User: What surface does this minibinder cover on its target, the co-chaperone DjlA N-terminal domain-containing protein from Thalassospira?

Target: MSLWNRIKDFATEARATVVTDYKKFANRDFMIANAAAAALVACADGTVSPEEKTAIIRRMETSDELKVFKASEIIGHFNEYVQKITDDNIFGRLQVLEQVGKIAGNEQQCMALVRFVIILGTADGNFDDNEKKAVKDMCVQMKIDPSLFDL

Starting binder: MESLESQILRVLQRMLNARNRRGRASRRAEDLFEELTEEYRRNGGEDDSDEFFEALDAFFEILLLLSQFFSISDVAELKRLFRERREENRRRSQ

Backbone model:
Amino acid sequence: MSLWNRIKDFATEARATVVTDYKKFANRDFMIANAAAAALVACADGTVSPEEKTAIIRRMETSDELKVFKASEIIGHFNEYVQKITDDNIFGRLQVLEQVGKIAGNEQQCMALVRFVIILGTADGNFDDNEKKAVKDMCVQMKIDPSLFDL
Amino acid sequence: MESLESQILRVLQRMLNARNRRGRASRRAEDLFEELTEEYRRNGGEDDSDEFFEALDAFFEILLLLSQFFSISDVAELKRLFRERREENRRRSQ
Repeated sequence: MSLWNRIKDFATEARATVVTDYKKFANRDFMIANAAAAALVACADGTVSPEEKTAIIRRMETSDELKVFKASEIIGHFNEYVQKITDDNIFGRLQVLEQVGKIAGNEQQCMALVRFVIILGTADGNFDDNEKKAVKDMCVQMKIDPSLFDL
Repeated sequence: MESLESQILRVLQRMLNARNRRGRASRRAEDLFEELTEEYRRNGGEDDSDEFFEALDAFFEILLLLSQFFSISDVAELKRLFRERREENRRRSQ
């Protein structure tokens, strides 16, 4: 079997496992935390371009693991947090951290959230210092060791 | 000016040299990544199909979801380089 076929088989099997895990532990606090965290990464430098915002929304609509959530609801929360951050960077960021802190007692949810926003932050092939800081701050809020993700 | 193949190999090799030994990565994922690196070292990666590039995108996402041993910045760089190679291949196919 060719290398690319073996890579494809591995990715297909692993994605099914990730989707199954999301179904096991997803709840409303986790959904809203994912939306808030996506907004913080999107606005890592305090603003977000319309193109980047559209790309992130499309990513959330097409992610198999997020299909456990109603798309209009998670995107609605994402848009609300983007607005909060752009209206007031300090207060908006604190509101994201408050929201992600609500899942801090569930390590599986916290680890899944960190991995999700890392995937969002790397989607364009870059993961800059502002995005690293955003993810690091969320890790600290959720009591996840940032060094586990080279942060 | 360094070729895309050389840039890809350099990043793949850097990631293998720096990989974390915390033991959370799948053995299968590690083996596949080592084989990809060896393919690029040996012949510069001869597969140029859209299906191959789509499989690589999925693989890198899964590595980020399941593993803590790869540098996030290195994965991001690989995704960019493979995207550039896919675009180059399309231009040459026309």

Advisor: It covers two largely hydrophobic target patches: the N-terminal helix around W4, I7 and F10, and a surface around I118, I119 and F149, bordered by polar loops. All structures and outcomes here are computed, not measured. Each variant is compared with the reference, the best design so far, initially the starting binder.

User: What do R22→L, A55→D and S73→W do?

Advisor: Binder R22 has no stable partner, A55 rests against target K8, and S73 hydrogen-bonds to target K132. The variant comes out far behind in the prediction. It cannot be placed reliably on the target, so contacts offer no explanation.

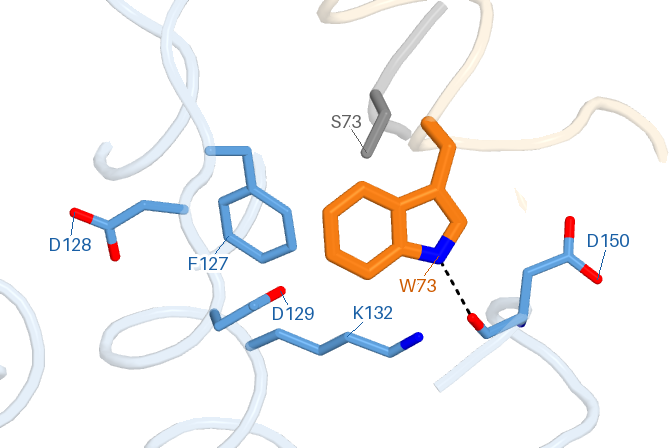
S73→W near target F127 and K132, with the old side chain gray, the new one orange and target residues blue. Dashes in these pictures mark polar contacts in a single prediction; the description keeps to bonds found in a majority of the models.

User: And F52→I with L65→E?

Advisor: Binder F52 touches target W4, while L65 meets target V18, I119 and R115. The prediction is about level, so the reference stays. I52 keeps its contact. The new glutamate pairs with target R15 but sits near the target's own E65, so attraction and repulsion may cancel.

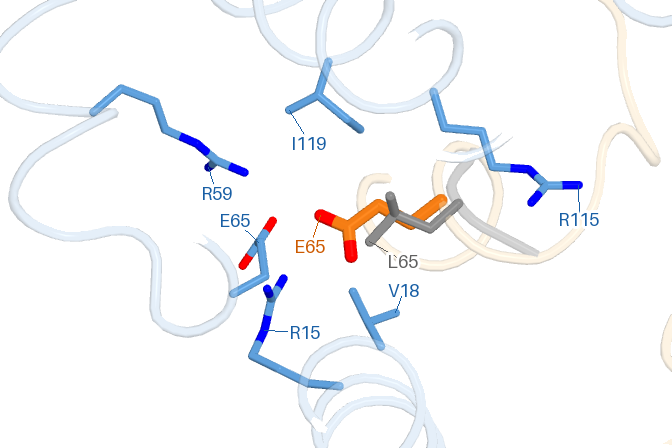
L65→E among target R15, E65 and I119.

User: How about L32→R, I62→Y and E77→Q?

Advisor: Binder L32 covers target R6, I7 and F10; I62 covers target F10, A11, A14 and R15; E77 grazes target G125. This one falls behind. R32 retains only target F10, Y62 loses target R15, and Q77 changes little. A poorer fit along the target helix is plausible.

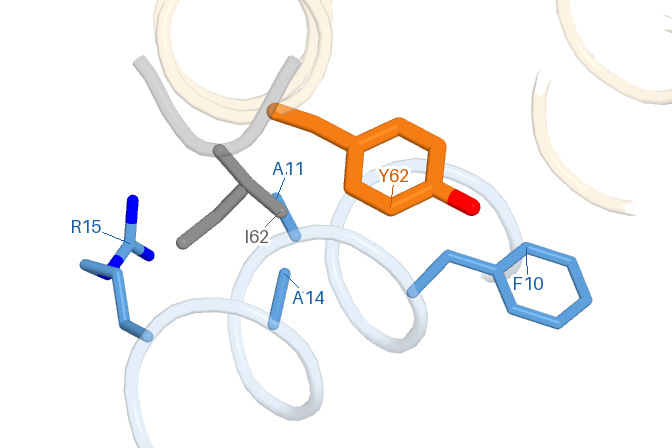
I62→Y beside target F10, A11 and A14.

User: What about F52→V and L56→E?

Advisor: The original residues lie against target W4 and I7, respectively. The prediction puts the pair behind. V52 still reaches its partner, but E56 does not, perhaps because a carboxylate suits this oily patch poorly.

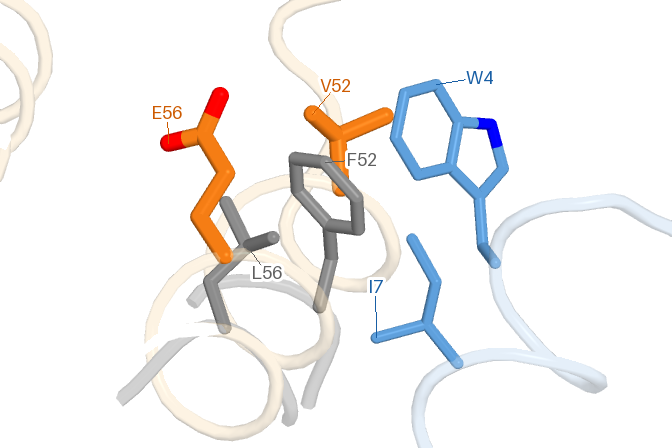
F52→V and L56→E with target W4 and I7.

User: Suppose the replacements are R28→I, K79→L and R83→K?

Advisor: Binder R28 touches target F10 and salt-bridges to target E13, K79 brushes target T122 and A123, and R83 hydrogen-bonds to the target backbone at A123 and D124. The variant lands far behind, with no dependable binding geometry. Losing the arginines' polar contacts may contribute.

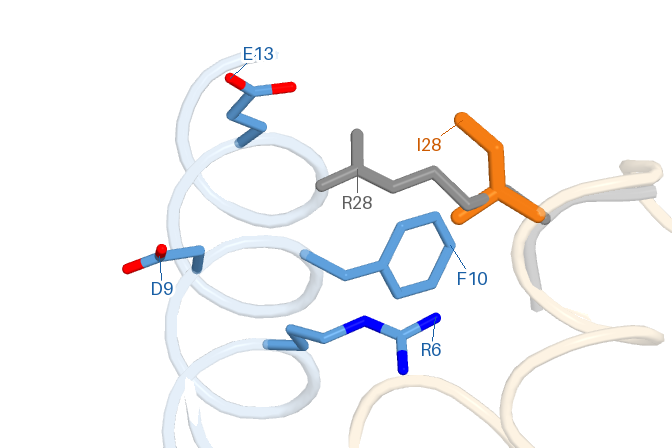
R28→I near target F10 and E13.

User: And L32→M, L56→E and K79→E?

Advisor: Binder L32 and L56 share target I7, L32 also covers target R6 and F10, and K79 skims target T122 and A123. The result is far behind. No trustworthy complex emerges, leaving the cause open.

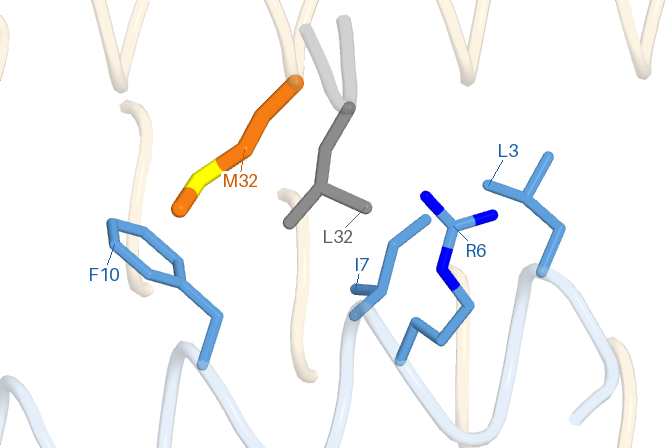
L32→M near target I7 and F10, with the variant overlaid on the reference pose.

User: What happens with A18→R, L65→A and S73→N?

Advisor: Binder A18 lacks a steady partner, L65 meets target V18, I119 and R115, and S73 bonds to target K132. This variant comes out ahead in the prediction and becomes the reference. R18 has no lasting contact, A65 grazes target R115, and N73 grazes target F127 and K132. These contacts do not explain the gain, though the leucine appears dispensable.

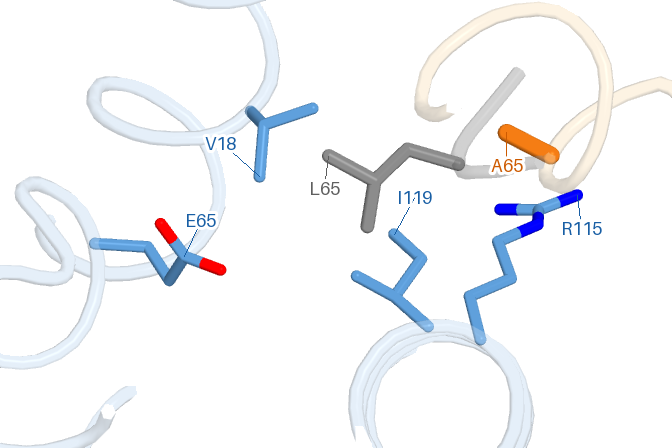
L65→A beside target V18, R115 and I119.

User: From there, what about R28→H and E39→W?

Advisor: Binder R28 engages target F10 and E13, and E39 touches target L3. The variant drops behind. Both new rings preserve the packing, but the salt bridge disappears, probably because histidine is shorter and mostly uncharged.

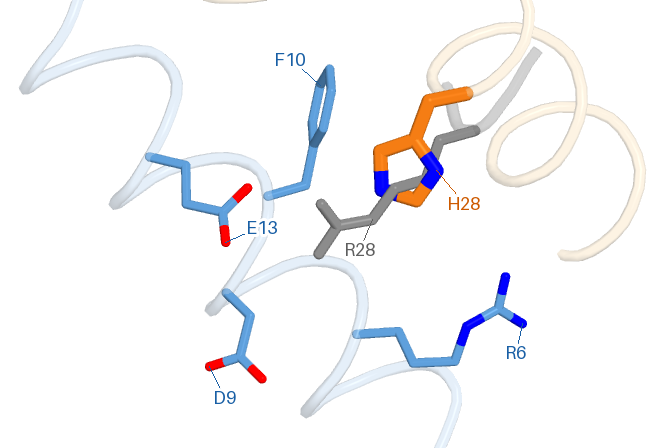
R28→H with target F10 and E13.

User: How do A29→L, E61→I and R80→L fare?

Advisor: Binder A29 touches target F10, E61 salt-bridges to target R15 and R59, and R80 hydrogen-bonds to target G125 and N126. Together they come out far behind. L29 keeps its contact, I61 retains only packing against target I119, and L80 merely brushes target G125. Hydrocarbon side chains cannot supply the lost polar bonds, which is a likely cause.

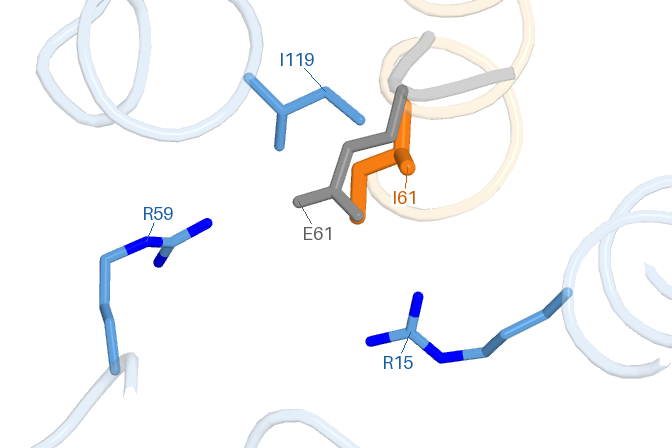
E61→I among target R15, R59 and I119.

User: And A58→T with F59→W?

Advisor: Binder A58 lightly touches target A11 and R15, while F59 lies against target I7 and F10. The prediction places this far behind. T58 now presses on target A11, and W59 keeps both partners. Crowding is conceivable, but the contacts leave the drop unexplained.

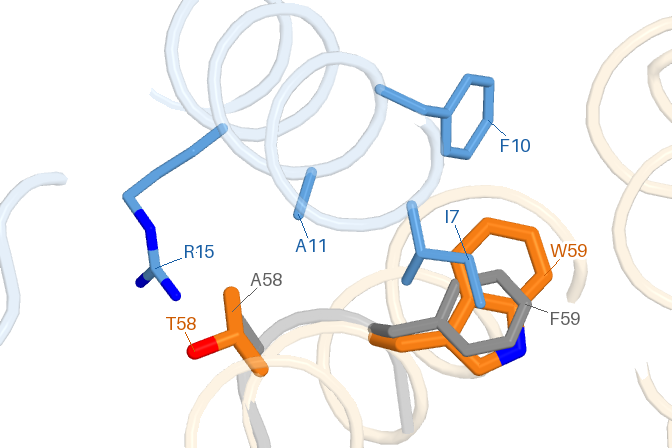
A58→T and F59→W beside target I7, F10 and A11.

User: What do L56→W and E61→D change?

Advisor: In this reference, binder L56 only grazes target I7, and E61 pairs with target R15 and R59. The variant comes out behind. W56 skims target W4, and D61 makes neither salt bridge. Aspartate keeps the charge but is one carbon shorter, suggesting that reach matters.

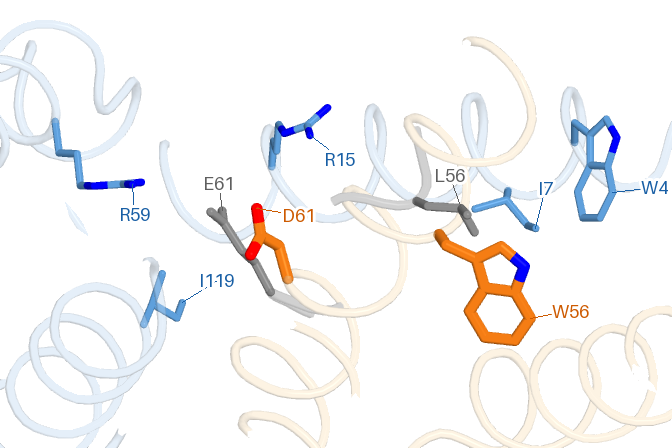
L56→W and E61→D with target W4, I7, R15 and R59.

User: How about D47→L, I62→M and R83→Y?

Advisor: Binder D47 brushes target W4, I62 covers target F10, A11 and A14, and R83 bonds to the target backbone at A123 and D124. This combination falls far behind. L47 settles against target W4, but M62 loses target A14 and Y83 finds no steady partner. Those losses probably outweigh the added packing.

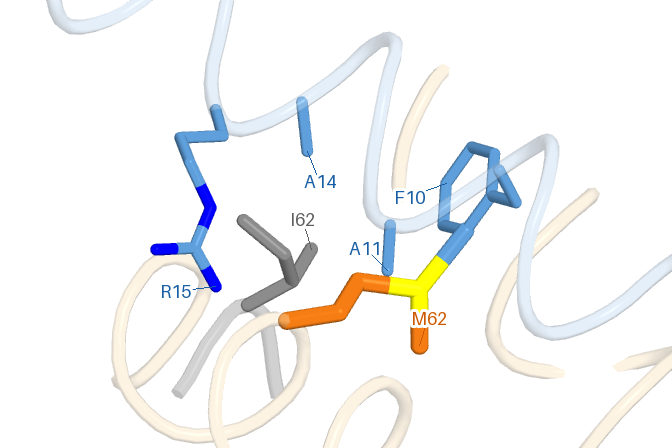
I62→M near target F10, A11 and A14.

User: And E51→N with F69→N?

Advisor: Binder E51 touches target W4, and loop residue F69 has no consistent contact. The pair comes out far ahead in the prediction and joins the reference. N51 stays against target W4, and N69 meets target L148. Binder R18, introduced earlier, now hydrogen-bonds to the target backbone at S147 and L148 and salt-bridges to target D150. Engaging this C-terminal stretch may explain the gain, though neither replacement is tested alone.

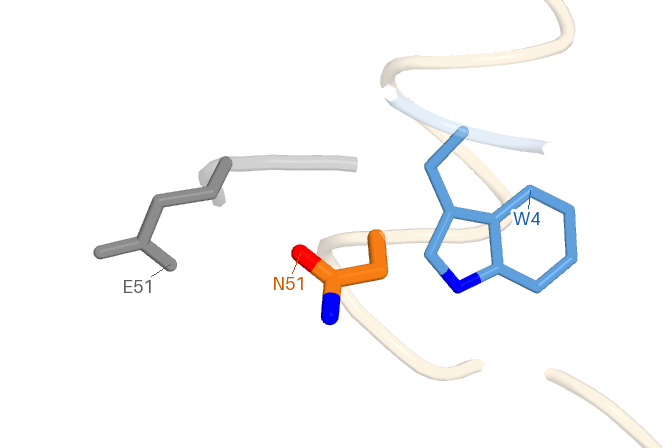
E51→N beside target W4, with the old binder overlaid on the new pose.

User: What about L36→K, A58→Y and S71→Y?

Advisor: Binder L36 now covers target L3, W4 and I7, A58 touches target K8, and S71 hydrogen-bonds to target D150. The variant ends up far behind. K36 loses target W4, Y58 meets target A11, and Y71 trades its hydrogen bond for packing. Binder R18's backbone bonds also vanish. Charge in a hydrophobic patch and added bulk could both contribute.

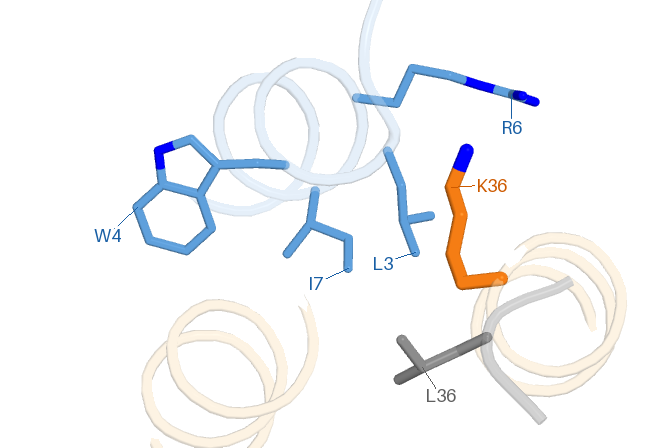
L36→K among target L3, W4 and I7.

User: And L36→F with E61→D?

Advisor: Binder L36 spans target L3, W4 and I7, and E61 pairs with target R15. In the prediction, this comes out behind. F36 keeps only target I7, D61 touches target I119 without a salt bridge, and binder R18 loses its bonds. Shape and length seem to matter even when the chemistry is similar.

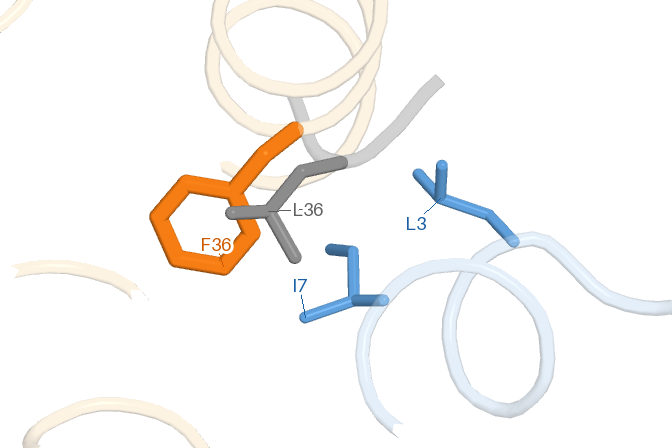
L36→F near target L3 and I7, with the old binder overlaid on the new pose.

User: Which design is best overall?

Advisor: The reference carrying A18→R, E51→N, L65→A, F69→N and S73→N, which is predicted to be far ahead of the start, with a confidently modelled interface.

Final binder: MESLESQILRVLQRMLNRRNRRGRASRRAEDLFEELTEEYRRNGGEDDSDNFFEALDAFFEILLALSQNFSINDVAELKRLFRERREENRRRSQ

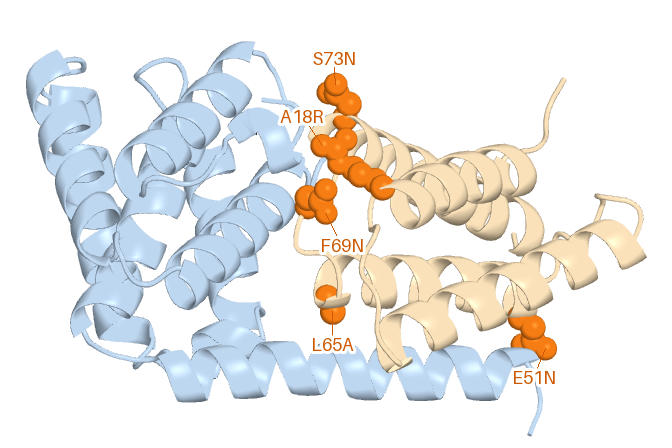
The final complex, with the target pale blue, the binder pale orange and the changed side chains as orange spheres.

User: What does this target want from a binder?

Advisor: The predictions favor well-fitted hydrophobic side chains against the target's N-terminal helix, supplied by binder L32, L36, F52, F59 and I62. Binder L64, F70 and I72 cover the second patch.

Around these, they favor long charged side chains: binder R28 for target E13, binder E61 for target R15, and binder R80 and R83 for the target backbone at G125 and D124. Polar binder residues R18, N69 and S71 engage the target's C-terminus, and alanine suffices at binder position 65.

The predictions discourage charge at binder positions 32, 36 and 56, extra bulk at 58, 59 and 62, shortening E61, and removing the interface arginines. Because every variant combines replacements, these preferences for individual positions remain inferences.